Engineer: The target is NADPH-dependent 7-cyano-7-deazaguanine reductase from an Elusimicrobiota bacterium, possibly one domain of it: MKSRIYTDKHAVGGLKEKLPVIEVFPNQYPNYEIKVEMPEFTSICPRTGLPDFGVISIRYIPKDWVAELKALKLYLNGYRNMGIFQENATNRILRDFTAAVGPVFCEVVGDFAARGGLTTKVTARYGQEPSLGIHNGQLLSKKS

The starting design is a 64-residue minibinder: GQEEELAEQIEDVLERGKRDPKYAKKFLRQMVRYAKQTKNKKLKKIFEKLLKKYSKEINKYLNQ

This is the structural model for those sequences.
């Protein structure tokens, strides 16, 4: 299977490396959405050893917990020297964030600079994105 | 090598910047900051060389 499957250690780089804890504090309010943007996200391309540059956006509806922003920034900066593919980085951020925060819904978008003539945008989602009738874990009436 | 790969990336960012200046400003700023902050001496040298080579075009986006 070597001819069509890329199976060396680069494919799994960064999946289990230790990162700073995403600290949380208790959510005090219902019915809102939080969007956090890391405009200067960097990781290391496992194949080339060059940095991958991107923007990470995290959009979520809190339930019991809100991510503490300084801790979240330290967590995201933990990728700076990590050999990890862009797809794996985006999905790991979603997994770690949702495990720490327990949101109703979360979307992580990685928007990465072109490499080799290709531009990559990775979108990963957890939970059900609210329609007009769902907000902050509660069903909102569409009727006024 | 790494130098050729980075040069291609810078050129891709600059070319797309012609129709999307915010895209170019965003990623060129990251590249400049990476070159200043990295402790990897080999990568720092490569970035500094290439950022100098493209400096006039890069500065059009970063000095806006």
């Amino acid at each position: 299977m070597k001819s069509r499957i890329y199976t060396d250690k680069h494919a799994v780089g960064g999946l289990k490396e230790k990162l700073p804890v995403i600290e949380v504090f208790p959510n005090q309010y219902p019915n809102y959405e939080i969007k956090v943007e890391m405009p200067e996200f960097t990781s290391i391309c496992p194949r080339t050893g060059l940095p991958d540059f991107g923007v990470i956006s995290i959009r979520y509806i809190p339930k019991d917990w809100v991510a503490e922003l300084k801790a979240l920034k330290l967590y995201l900066n933990g990728y700076r020297n990590m050999g990890i593919f862009q797809e794996n980085a985006t999905n790991r951020i979603l997994r770690d964030f949702t495990a720490a925060v327990g949101p109703v819904f979360c979307e992580v978008v990685g928007d990465f600079a072109a490499r080799g003539g290709l531009t990559t945008k990775v979108t990963a989602r957890y939970g059900q994105e609210p329609s007009l009738g769902i907000h902050n874990g509660q069903l909102l009436s569409k009727k006024s | 090598g790494q130098e050729e790969e980075l040069a291609e990336q810078i050129e891709d960012v600059l070319e797309r910047g012609k129709r999307d200046p915010k895209y170019a400003k965003k990623f060129l700023r990251q590249m400049v900051r990476y070159a200043k902050q990295t402790k990897n001496k080999k990568l720092k040298k490569i970035f500094e060389k290439l950022l100098k080579k493209y400096s006039k075009e890069i500065n059009k986006y970063l000095n806006q």

Where do they meet?

Analyst: At target strands carrying L50, P51 and F53, flanked by loops that include E40 and A113 to G117. All structures and binding changes here are computed predictions, not measurements. Each trial is compared with the baseline, the best design so far, and only improvements carry forward.

Engineer: What do L6F in helix 1 and Y34M in helix 2 do?

Analyst: Predicted affinity is far lower. Binder Y34 rests against target T42, P51 and F53, and methionine loses T42. The new F6 only grazes target L50 and F53. Losing the tyrosine ring may be the cost, but the mutations aren't separated.

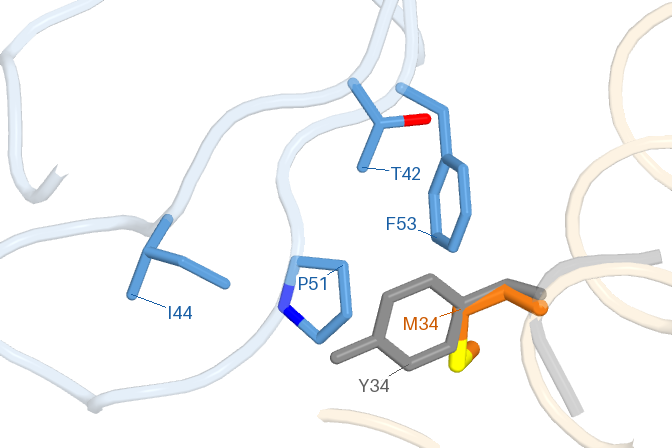
Y34M, with the old side chain gray, the new one orange, and target T42, P51 and F53 blue. Throughout, dashed lines are the polar contacts of just the one model drawn; a bond that most other predictions lack is treated as absent in the text.

Engineer: And Q9M in helix 1 with Y23W in helix 2?

Analyst: The pair lowers predicted affinity. Both original residues hydrogen-bond to the backbone of target A114, whereas methionine lies against target F53 and tryptophan against A113. Binder K26 also loses its salt bridge to target D111. The new packing apparently doesn't compensate.

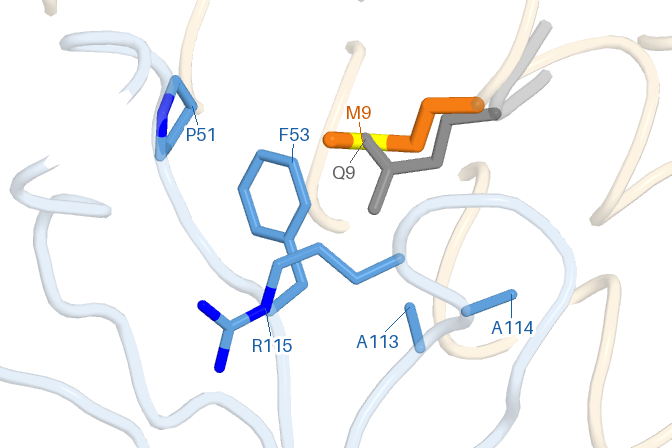
Q9M beside target F53, A114 and R115.

Engineer: What about L6Q?

Analyst: Predicted affinity is higher, and this becomes the baseline. Leucine hardly reaches target L50, while glutamine settles against it. Its longer, polar-tipped side chain may suit a partly exposed position.

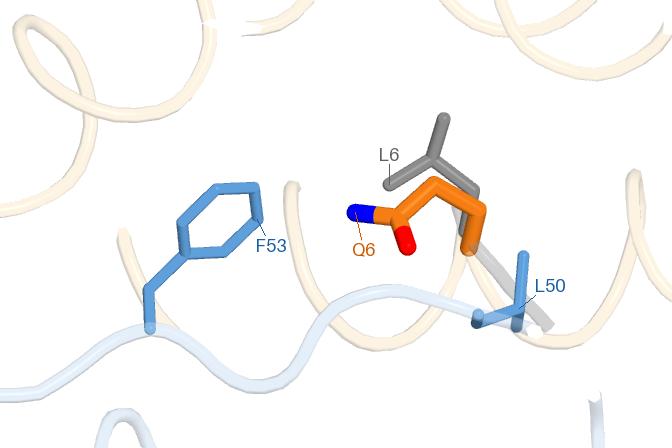
L6Q near target L50 and F53.

Engineer: How does F47S, in helix 3, fare?

Analyst: It has much lower predicted affinity. Phenylalanine covers target P51 and F53, but serine makes no lasting contact, probably being too small and polar for that hydrophobic patch.

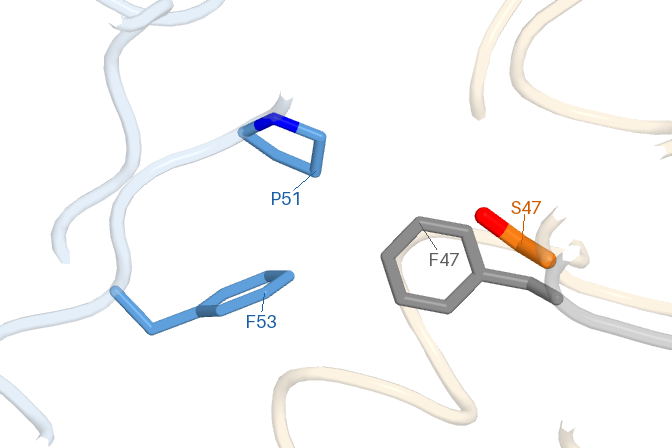
F47S with target P51 and F53.

Engineer: What of Q6D together with Q30R in helix 2?

Analyst: Predicted affinity falls sharply. In the baseline, binder Q6 touches target L50, while binder Q30 hydrogen-bonds to the backbone of target P39 and G54 and lies against E40 and F53. The variant cannot be placed reliably, so no new contacts explain the result.

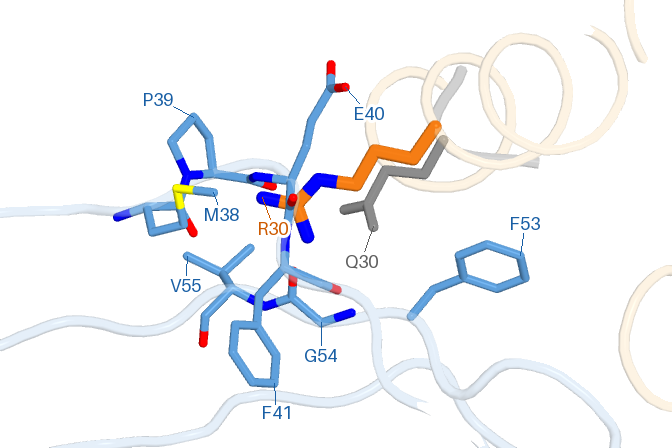
Q30R laid onto the earlier design's pose, near target P39, E40, F53 and G54.

Engineer: And Q30Y alone?

Analyst: Predicted affinity is about the same, so glutamine stays. Tyrosine keeps the bond to target P39 and the contacts with E40 and F53. It loses the bond to target G54, perhaps offset by added packing against P39.

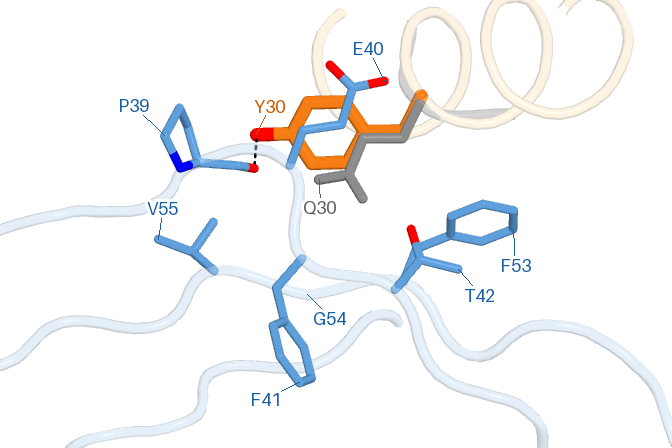
Q30Y among target P39, E40, F53 and G54.

Engineer: What does Y34L do?

Analyst: It gives lower predicted affinity. Leucine retains target P51 and F53 but loses T42, and a new contact between binder L43 and target P51 doesn't make up the difference. Hydrophobicity alone seems insufficient without tyrosine's reach.

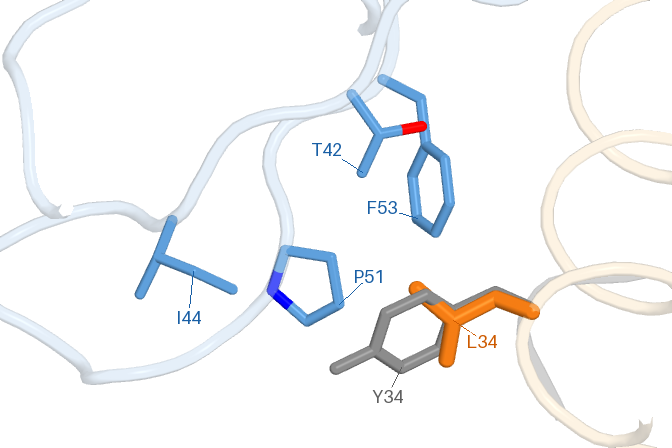
Y34L beside target T42, P51 and F53.

Engineer: How about Q9L?

Analyst: Predicted affinity is lower. Leucine leans on target R115 as glutamine does, but its side chain cannot hydrogen-bond to the backbone of target A114. This single mutation suggests that the bond matters.

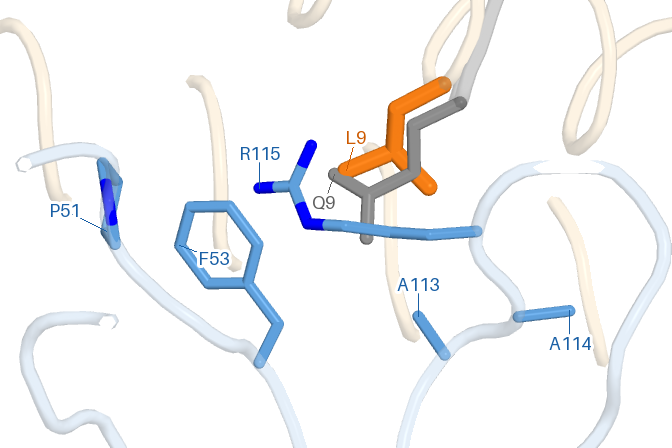
Q9L near target A114 and R115.

Engineer: What happens with K26L and M31Y, both in helix 2?

Analyst: Together they lower predicted affinity. Binder position 26 shifts from target V55 to P39, while position 31 stays on target F53. Binder Q30 loses its bond to target G54, and binder R33 its packing against target E40. Either mutation could be disturbing its neighbours.

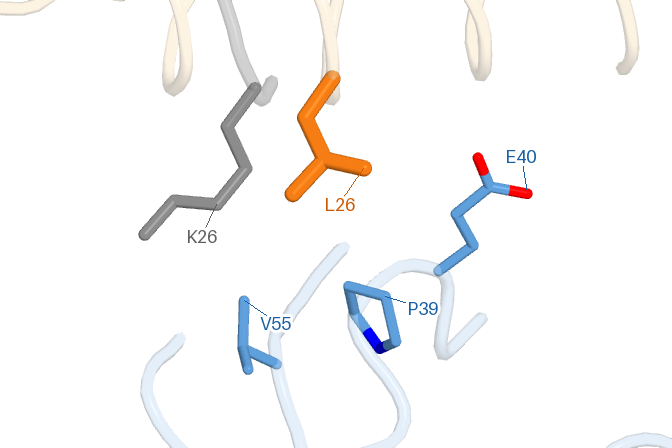
K26L with target P39, E40 and V55.

Engineer: And R16Q in helix 1 with Q30M?

Analyst: Higher predicted affinity carries both into the baseline. Binder position 16 trades a hydrogen bond to target T119 for packing against it. Methionine gives up glutamine's backbone bonds but stays against target E40 and F53. A flexible nonpolar chain may suit that aromatic neighbour, though neither mutation can be credited alone.

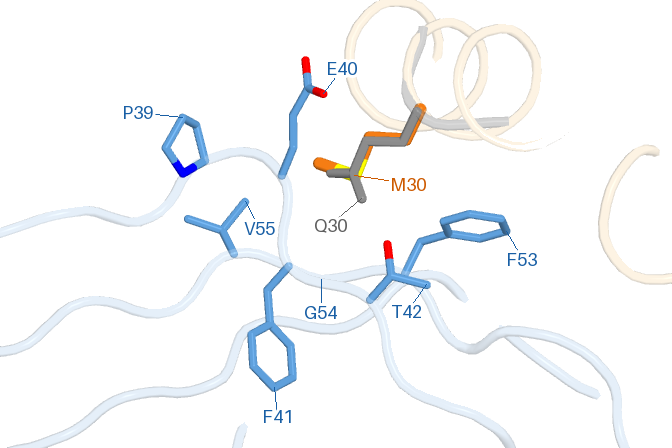
Q30M among target P39, E40, F53 and G54.

Engineer: What do Q2R and Q9E do in helix 1?

Analyst: Predicted affinity is far lower. Arginine preserves binder Q2's bond to the backbone of target T48 and its contact with L50. Glutamate forms a salt bridge with target R115, replacing glutamine's hydrogen bond and packing there, and loses the bond to target A114. Its side chain cannot donate a hydrogen bond, a plausible cause, although Q2R may contribute.

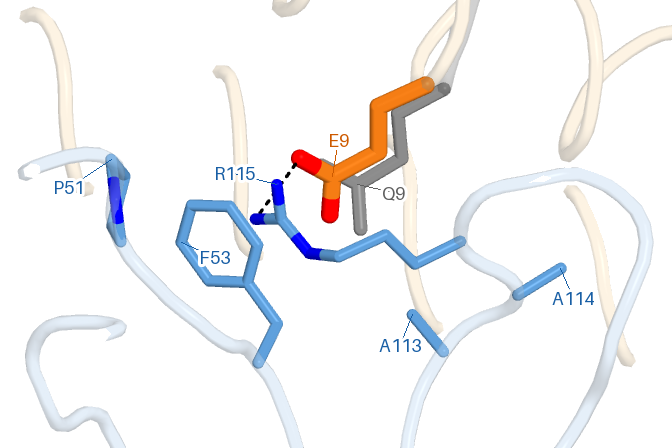
Q9E beside target A114 and R115.

Engineer: What about R29F in helix 2?

Analyst: Predicted affinity is essentially unchanged, so the baseline stands. Arginine has no stable target contact and phenylalanine merely brushes target E40, suggesting a peripheral position.

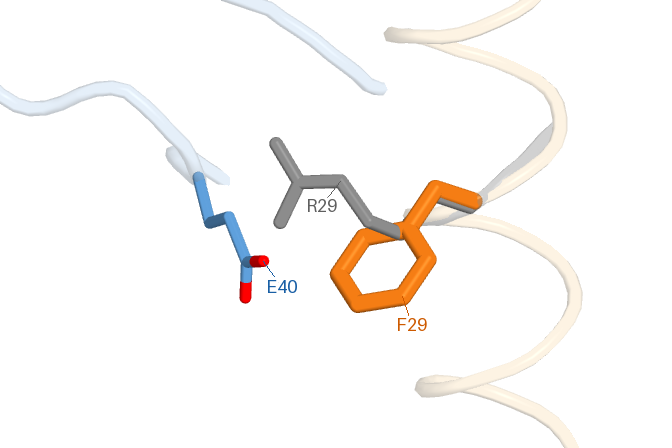
R29F near target E40.

Engineer: And R33N, a turn further along?

Analyst: This leaves predicted affinity about level and isn't kept. Arginine's salt bridge and packing with target E40 give way to a hydrogen bond, which seems to serve about as well.

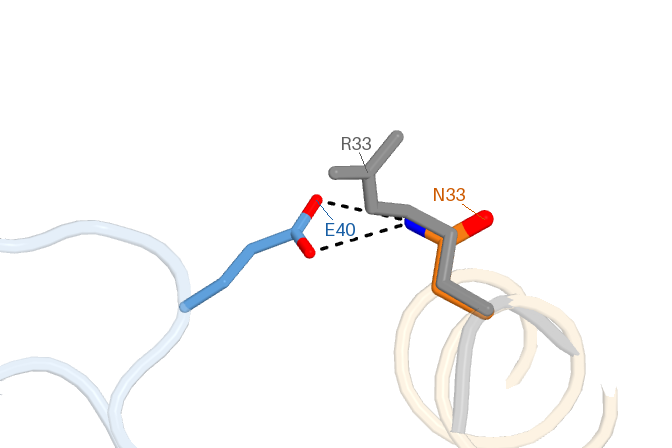
R33N with target E40.

Engineer: How does F47G fare?

Analyst: Much lower predicted affinity follows. Glycine has no side chain to cover target P51 and F53, and it may also loosen the helix. As with serine, the missing ring is the likeliest cause.

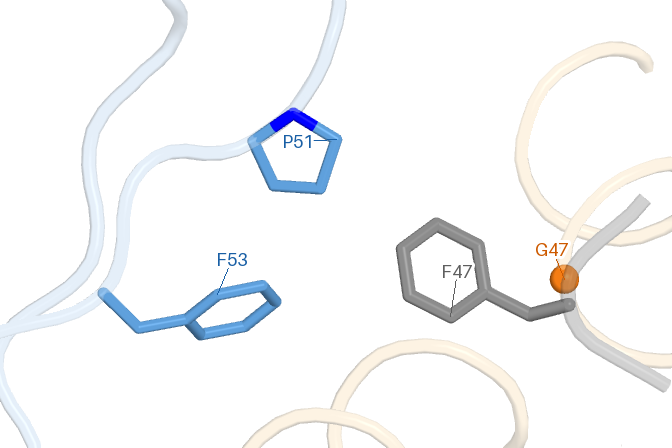
F47G beside target P51 and F53.

Engineer: What does Y34I give?

Analyst: Far lower predicted affinity. The binder sits differently, with isoleucine against target I44 instead of tyrosine's partners T42, P51 and F53. A short, beta-branched side chain may be unable to support the original arrangement.

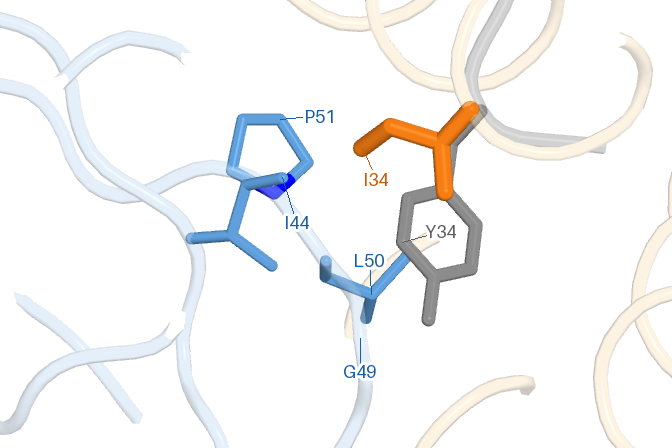
Y34I, with the old binder laid onto the new pose, near target I44, G49, L50 and P51.

Engineer: And Y23R?

Analyst: Predicted affinity is higher, and the mutation joins the baseline. Tyrosine's bond to the backbone of target A114 is replaced by a salt bridge with target D111 and a bond to the backbone of F112. Arginine's long, positively charged side chain seems well suited to engaging both.

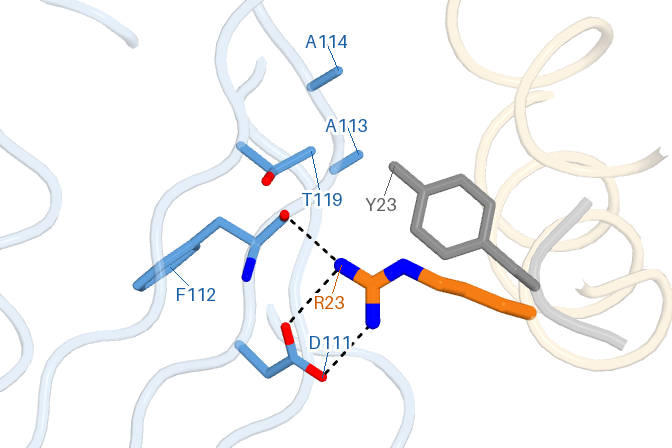
Y23R with target D111, F112 and A114.

Engineer: Which design is best overall?

Analyst: The one carrying L6Q, R16Q, Y23R and Q30M, with far higher predicted affinity than the start: GQEEEQAEQIEDVLEQGKRDPKRAKKFLRMMVRYAKQTKNKKLKKIFEKLLKKYSKEINKYLNQ

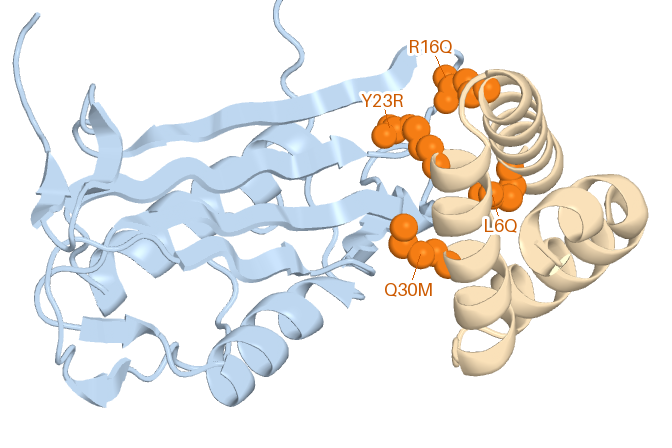
The final complex, with the target pale blue, the binder pale orange and side chains that differ from the start as orange spheres.

Engineer: So what does this target want from a binder?

Analyst: The predictions favor hydrophobic cover for target P51 and F53, especially from the aromatic binder residues Y34 and F47. Binder F27, M30 and M31 also meet target F53, though F27 is never varied.

Around that core, they favor well-placed polar side chains on the binder: glutamine at 6 against target L50, glutamine at 9 bonding to the backbone of target A114, and arginine at 23 pairing with target D111. Binder Q16 and M30 are supported only as a pair, while positions 29 and 33 tolerate the substitutions tried.

They disfavor shrinking binder F47, making Y34 aliphatic, or trading Q9's bond to the target backbone for packing or charge.